Q: The target is a Streptococcus protein annotated as "Signal peptide", possibly just one domain of it.

Target sequence: MQGYTVGTQAEVGAIICWTDPDSYGHVAYVTAVSVSGEIQVLESNYGDKQWIDNYRGWFDPTNSQTAGTVSYIYPTTY

Starting antibody Fv, numbered sequentially along each chain: VH: EVKLVESGGGLVKPGGSLKLSCTASGISLSLNRASWVRQIPEKRLEWVASINLIGQTAYPDSVKGRFTISRDNVRNILYLQMSSLRSEDTALYYCARDANMSYWGQGTLVTVSS VL: DIVMTQAAFSNPVTLGTSASISCRSTKSVFTFYGDTRLYWYLQKPGQSPQLLIYQLSNRASGVPDRFSSSGSGTDFTLRISRVEAEDVGVYYCAQDDYGRWTFGGGTKLEIK

A model of the two together, with the target as the first chain:
């Protein structure tokens, strides 16, 4: 299999995805993971500015204002 | 422990140039936004530059075109290149780290005077 | 451009009582997925600014729980319960608009 593995565990370097059948969804790049399951991410706003940043600091991605079910896309590793 | 140390301040004539440096330990430039903020003593703080993890930069109109923020991720050094300096640029210049400006150095003084 | 406005001095307070410091903005402060990018900093005499509150209501590491912050839209308040002598300094509100910061003019805490 080339490309990507999908899972439910946060890892640095993964793409977190919030998937909601009733919305556009959202993606972000995971930069840190804590032992308590919080993460830090880089993401863009989807508004009128395209600044990519760590807007949220540490947060729980499964208990946040971002709608949808959390999953992760892992980069190809061997 | 995070430690930020600014350097490179000094006296410079109007129209001159100066390059400030901020060395850091305990926090990585490759993982965190970095900013420069200046302050005339006992007056308000003024943000002057930001650089994010992917190298996007932002400046207020007061310094845009004259100041350039940059970084060396290998040496973990943040820079502020200042040119066309004016007397109103005289201030104590702080570097600040992460997206919340959680960490500040002690500042380096820039004086622009004839 | 967003302007952050603070009174230059707080109402004077007696040690051990509460103080409130107001901050107003000319536009709604940026909110990203429920996280309002409104900040409070304390600058004690002769020191660099230190972060007190990030993203509206979260206390920075080491900041006692007698500091709290609330507000929405354009109106924000920092509350300090049980004011101590060490709380003397200038309190700045600030906002982060996509890496572009604006600071209030600062409010000096006065103790009777």
């Amino acid at each position: 299999m080339q490309g990507y593995t999908v899972g439910t565990q946060a890892e640095v370097g993964a793409i977190i995805c919030w998937t909601d059948p009733d919305s556009y969804g959202h993606v972000a790049y995971v930069t840190a993971v804590s032992v308590s399951g919080e993460i830090q991410v880089l993401e863009s706003n989807y508004g009128d500015k395209q600044w990519i940043d760590n807007y949220r600091g540490w947060f729980d991605p499964t208990n946040s204002q971002t709608a949808g079910t959390v999953s992760y896309i892992y980069p190809t590793t061997y | 422990e995070v430690k930020l140390v600014e350097s490179g301040g000094g006296l410079v004539k109007p129209g001159g140039s100066l390059k400030l440096s901020c060395t850091a330990s305990g926090i990585s430039l490759s993982l965190n936004r970095a900013s420069w903020v200046r302050q005339i003593p006992e007056k308000r703080l003024e943000w002057v530059a930001s650089i994010n993890l992917i190298g996007q930069t932002a400046y207020p109109d007061s310094v845009k075109g004259r100041f350039t923020i940059s970084r060396d991720n290998v040496r973990n050094i943040l820079y502020l290149q200042m040119s066309s300096l004016r007397s109103e640029d005289t201030a104590l210049y702080y570097c600040a780290r992460d997206a919340n400006m959680s960490y500040w150095g002690q500042g380096t003084l820039v004086t622009v005077s004839s | 451009d967003i302007v952050m406005t603070q009174a230059a001095f707080s109402n004077p307070v007696t040690l051990g009582t509460s103080a409130s410091i107001s901050c107003r903005s000319t536009k709604s402060v940026f909110t990203f997925y429920g996280d309002t990018r409104l900040y409070w900093y304390l600058q004690k005499p002769g020191q660099s600014p230190q972060l007190l509150i990030y993203q509206l209501s979260n206390r920075a590491s080491g900041v006692p729980d007698r500091f709290s912050s609330s507000g929405s839209g354009t109106d924000f308040t920092l509350r300090i319960s049980r004011v101590e002598a060490e709380d003397v300094g200038v309190y700045y509100c600030a906002q982060d608009d996509y890496g572009r910061w604006t600071f209030g003019g600062g409010t000096k805490l006065e103790i009777k």

A: All structures and binding effects here are computed predictions, not measurements.

Q: What does VH A99F with VL Y33P do?

A: These sit in CDR-H3 and CDR-L1, with unknown contacts because the starting antibody has no reliable placement on the target. The pair underperforms in silico and is dropped. It is not reliably placed either, so no contact explains the loss.

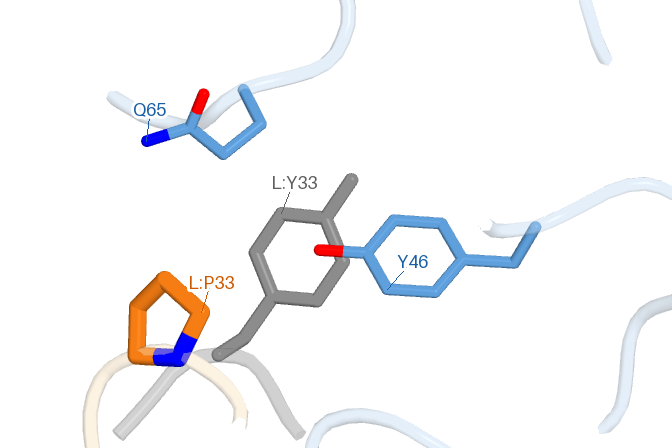
VL Y33P near target Y46 and Q65, with the old binder laid onto the new pose, the old side chain gray, the new one orange and target residues blue. The close-ups each come from a single predicted structure, whose polar contacts are dashed; the text follows the consensus of the predictions, so the two can differ.

Q: How about VH T57N with VL F32Y/R37E/Y98M?

A: These span CDR-H2, CDR-L1 and CDR-L3, again without known partners. Predicted affinity is about unchanged and the binding mode remains unresolved, so the starting design stays.

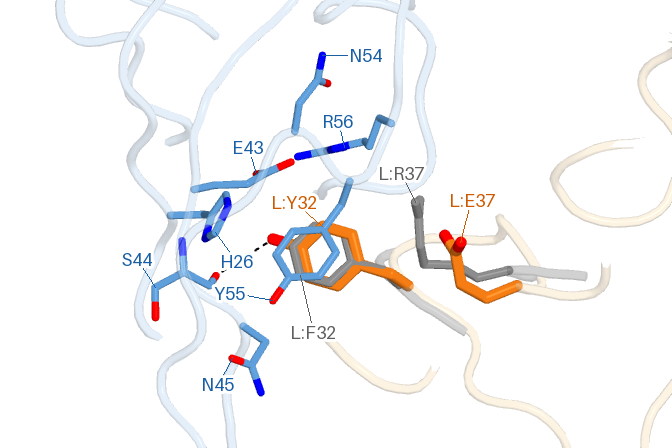
VL F32Y/R37E near target E43, N45, Y55 and R56.

Q: And VH L53F/A99N with VL G34P/Y98S?

A: This alters CDR-H2, CDR-H3, CDR-L1 and CDR-L3 together. It performs much like the start in silico, still with no dependable placement, and is set aside.

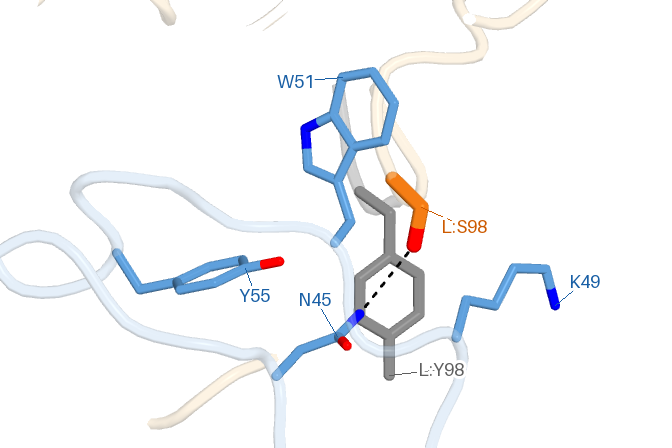
VL Y98S near target N45, K49, W51 and Y55.

Q: What comes of VH L53M with VL D97E?

A: Both are conservative mutations, in CDR-H2 and CDR-L3, at residues with no assignable contacts. They are computed to be roughly neutral, leave the docking uncertain and are not kept.

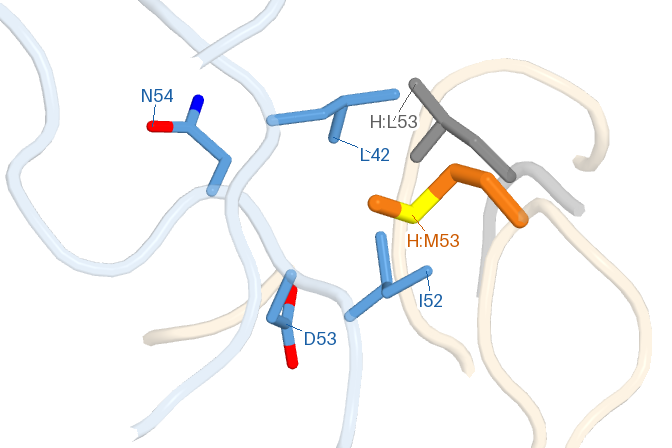
VH L53M near target L42, I52, D53 and N54.

Q: How about VH A99I with VL R37F?

A: The CDR-H3 alanine and CDR-L1 arginine have no known partners. This design is predicted to bind better and becomes the best design so far. It also takes up a defined position: VH I99 rests against target D53 and Y55, and VL F37 meets that same Y55.

The branched chain and aromatic ring probably give the tyrosine a nonpolar seat, which a tiny alanine and a charged arginine would provide less readily. Neither mutation can be credited alone. The earlier VH A99F was hydrophobic too, so shape or the accompanying mutation may matter.

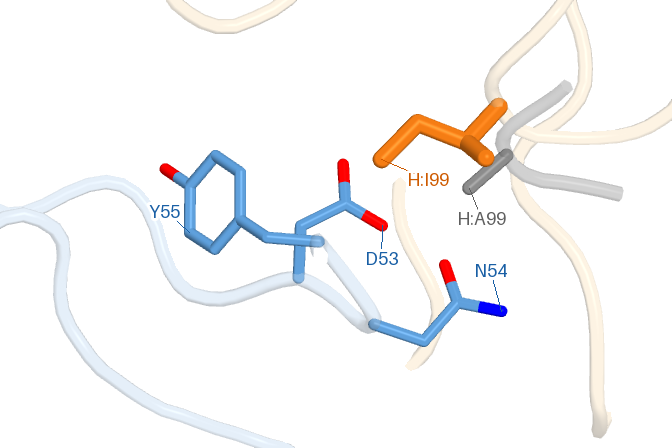
VH A99I near target D53, N54 and Y55.

Q: From there, what about VH N52T/T57I with VL Y33Q/G34H?

A: In CDR-H2, VH N52 lies against target W51 and hydrogen-bonds to the backbone of target I52, while VH T57 grazes W51. In CDR-L1, VL Y33 hydrogen-bonds to target H26 and contacts target H26, R56, Q65 and T66, and VL G34 brushes Q65.

Predicted affinity decreases sharply, and the mutations are discarded. The defined placement is gone, perhaps because two separate patches are disturbed at once.

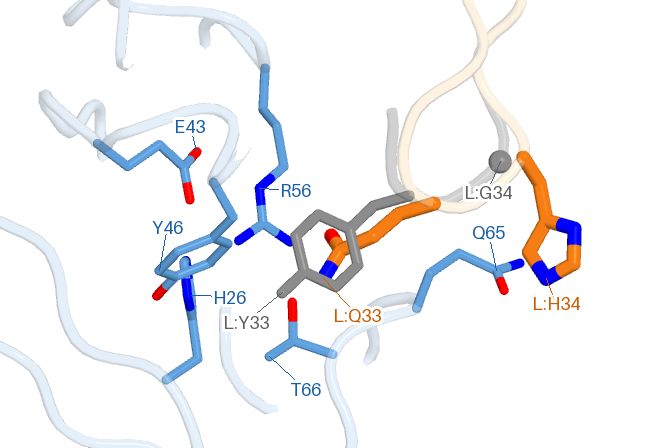
VL Y33Q/G34H, laid onto the earlier design's pose, near target H26, R56, Q65 and T66.

Q: What happens with VH Q56Y and VL Q55Y?

A: Both glutamines hydrogen-bond to the target's backbone: VH Q56 in CDR-H2 to Q50 and I52, and VL Q55 in CDR-L2 to Y55. VH Q56 also leans on target W51.

The pair is predicted to destabilize the complex greatly and is rejected. No clear binding mode survives. Bulky tyrosines probably cannot reproduce the hydrogen-bond geometry of the amides.

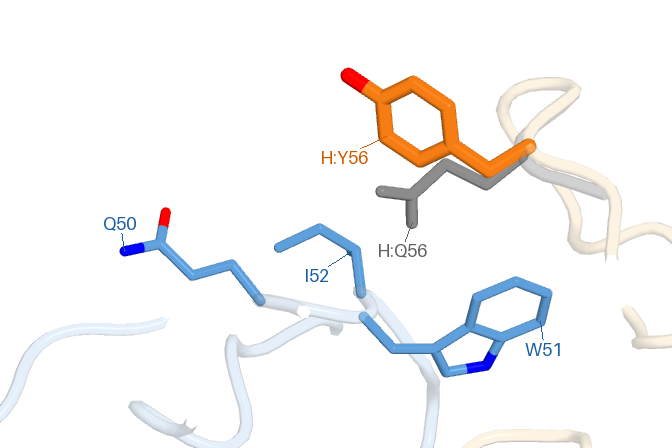
VH Q56Y, laid onto the earlier design's pose, near target Q50, W51 and I52.

Q: And VL Y33H/G99N?

A: VL Y33 sits against target H26, R56, Q65 and T66, and VL G99 in CDR-L3 only just reaches target W51. The change is computed to be strongly unfavorable and is dropped. The antibody can no longer be placed reliably. Histidine may cover the patch less well than tyrosine, or CDR-L3 may need glycine's flexibility.

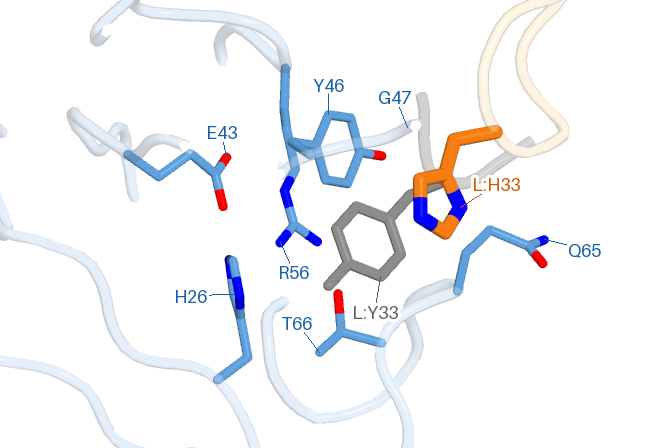
VL Y33H near target H26, E43, R56, Q65 and T66.

Q: What does VH L53V with VL Y98G do?

A: VH L53 in CDR-H2 contacts target L42. VL Y98 in CDR-L3 hydrogen-bonds to target N45 and lies against target N45, K49 and W51.

Predicted affinity increases, making this the best design so far. VH V53 keeps the L42 contact, VL G98 merely skims target N45, W51 and Y55, and VL F30 now settles against N45. Removing the tyrosine may let CDR-L1 fit more closely, though the valine could also contribute. Methionine and serine at VL 98 brought no gain earlier, but in designs that lacked a defined placement.

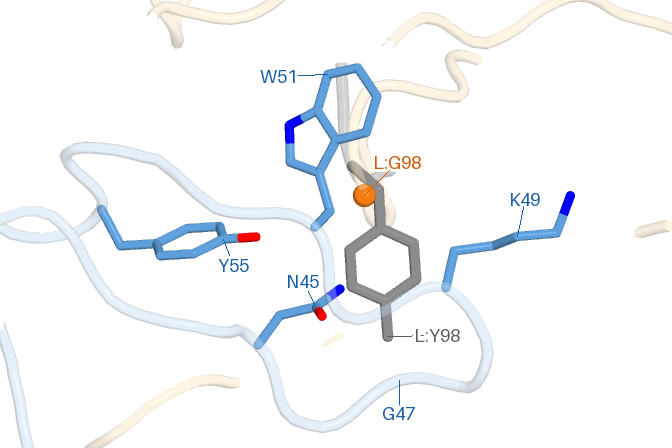
VL Y98G near target N45, K49, W51 and Y55.

Q: How does VL Y33W/T36I fare on that background?

A: VL Y33 now touches target R56, Q65 and T66, while its CDR-L1 neighbor T36 has no lasting contact. The design is predicted to bind about equally well and is not kept. VL W33 retains those partners, adds target H26 and hydrogen-bonds to target E43, and VL I36 stays off the interface. The added contacts bring no clear benefit here.

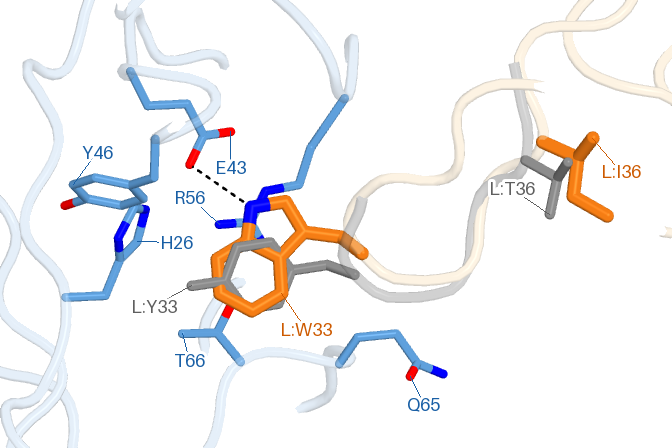
VL Y33W/T36I near target H26, E43, R56, Q65 and T66.

Q: What about VH N52P/V53A/I54V with VL G99M?

A: VH N52 engages target W51 and the backbone of target I52, VH V53 meets target L42, and VH I54 meets target I52. VL G99 lightly touches W51.

This design underperforms badly in silico and is discarded. It has no trustworthy placement. Proline lacks asparagine's side-chain amide and may bend CDR-H2, while the shorter neighbors offer less hydrophobic surface. Losing the VL glycine may add to the cost.

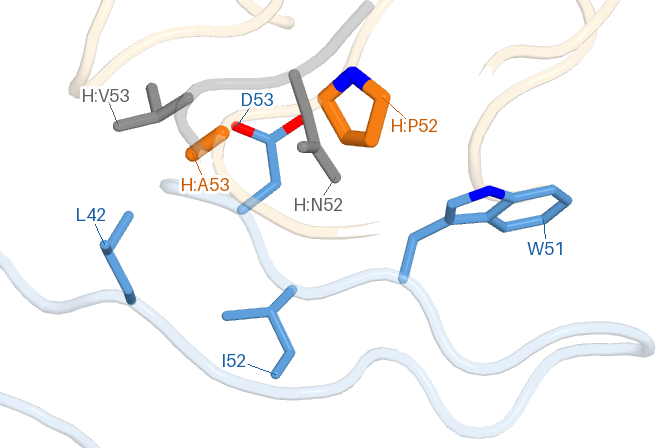
VH N52P/V53A near target L42, W51, I52 and D53.

Q: And VH A58W with VL G34N?

A: VH A58 in CDR-H2 sits against target W51, and VL G34 grazes target Q65. The pair is predicted to bind far worse and is not carried forward. The docking becomes uncertain. Tryptophan may crowd W51 where alanine fits, although replacing the CDR-L1 glycine could also be responsible.

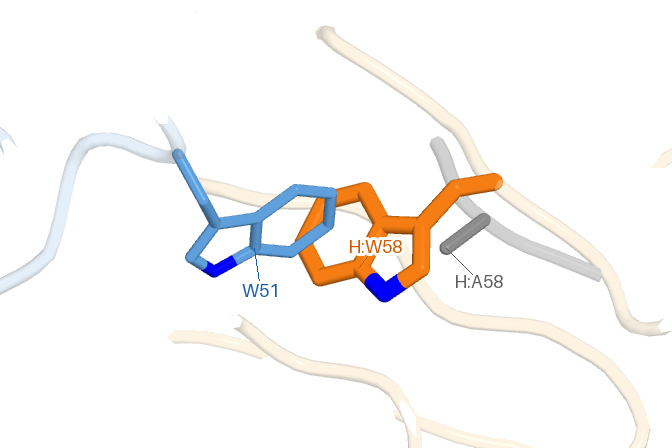
VH A58W, laid onto the earlier design's pose, near target W51.

Q: What comes of VL F30S/Y33S?

A: These CDR-L1 aromatics contact the target, F30 at N45 and Y33 at R56, Q65 and T66. The serines are computed to be unfavorable and are dropped. VL S30 makes no steady contact, and VL S33 is left with a hydrogen bond to target R56. That bond apparently cannot make up for the broad surfaces of the rings.

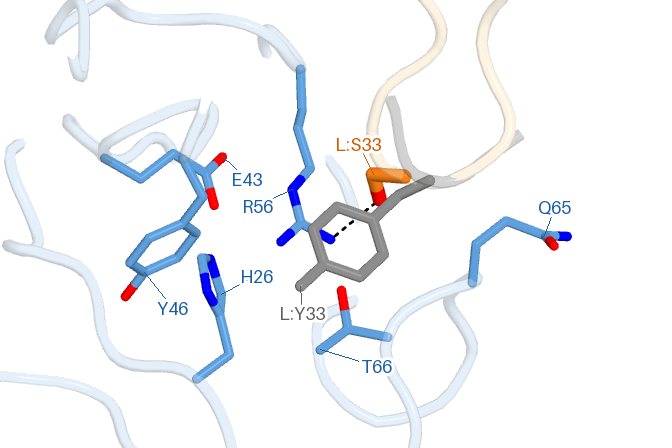
VL Y33S near target H26, R56, Q65 and T66.

Q: How about VH A34M with VL Y33W/D35I/W101R?

A: VL Y33 touches target R56, Q65 and T66. VH A34 in CDR-H1, VL D35 in CDR-L1 and VL W101 in CDR-L3 have no persistent target contacts.

The combination is predicted to stabilize the complex and becomes the best design so far. VL W33 again adds target H26 and a hydrogen bond to target E43, and VL I35 lies along target R56, while VL F30 loses target N45. VH M34 and VL R101 make no steady contact.

Since VL Y33W gave no gain alongside T36I, the other mutations probably matter. Isoleucine against the nonpolar stem of the arginine is a plausible contributor, but indirect effects of VH M34 or VL R101 cannot be excluded.

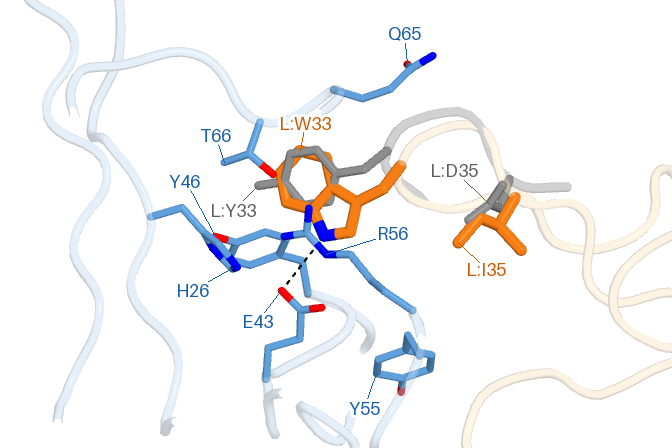
VL Y33W/D35I near target H26, E43, Y55, R56, Q65 and T66.

Q: What happens with VH V53I and VL F32H/W33Y/F37M?

A: VH V53 contacts target L42, and VL F32 spreads across target E43, S44, N45, Y46 and Y55. VL W33 covers target H26, R56, Q65 and T66 and bonds to target E43, while VL F37 meets Y55.

Predicted affinity decreases steeply, so the best design so far stands. Yet most contacts persist. VH I53 still reaches L42 and VL M37 still reaches Y55. VL H32 loses S44 but hydrogen-bonds to E43, while VL Y33 bonds to H26 in place of E43 and adds Y46. VL F30 regains N45, and VH Q56 loses a hydrogen bond to the backbone of target K49.

These shifts do not readily explain so large a drop. Replacing both phenylalanines may weaken the nonpolar enclosure of target Y55.

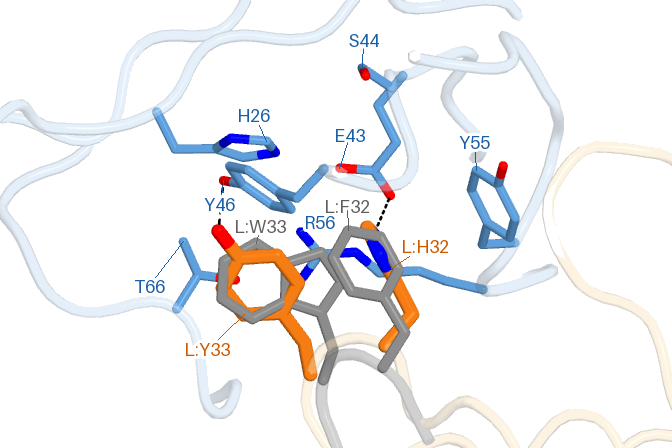
VL F32H/W33Y near target H26, E43, S44, Y46, Y55 and R56.

Q: Which design is best overall?

A: The one carrying VH A34M/L53V/A99I and VL Y33W/D35I/R37F/Y98G/W101R. It is predicted to bind far better than the start, though its interface is modelled with only moderate confidence.

Its sequence: VH: EVKLVESGGGLVKPGGSLKLSCTASGISLSLNRMSWVRQIPEKRLEWVASINVIGQTAYPDSVKGRFTISRDNVRNILYLQMSSLRSEDTALYYCARDINMSYWGQGTLVTVSS VL: DIVMTQAAFSNPVTLGTSASISCRSTKSVFTFWGITFLYWYLQKPGQSPQLLIYQLSNRASGVPDRFSSSGSGTDFTLRISRVEAEDVGVYYCAQDDGGRRTFGGGTKLEIK

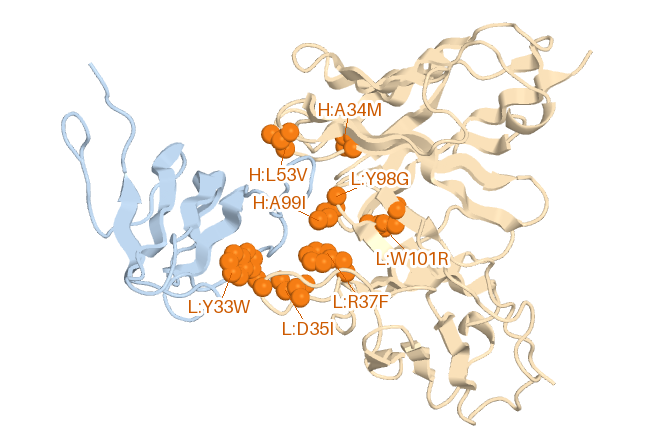
The whole final complex, with the target pale blue, the binder pale orange and side chains that differ from the start as orange spheres.

Q: What does this target want from a binder?

A: The predictions favor nonpolar side chains around target Y55, supplied by VH I99 and VL F30, F32 and F37. They favor a large aromatic, tyrosine or tryptophan, at VL 33 against target R56, Q65 and T66, possibly helped by isoleucine at VL 35.

Around target W51, they favor small VH S50 and A58, with the amides of VH N52 and Q56 bonding to nearby target backbone, as VL Q55 does at target Y55. Aliphatic VH V53 and I54 meet target L42 and I52, and VH R33 forms a salt bridge with target D53.

They disfavor replacing those amides, shrinking the CDR-L1 aromatics, or adding bulk near target W51 at VH 58 and VL 98 and 99. Glycine at VL 34 also looks safer kept. Because the mutations all come in groups, each single-position preference remains an inference.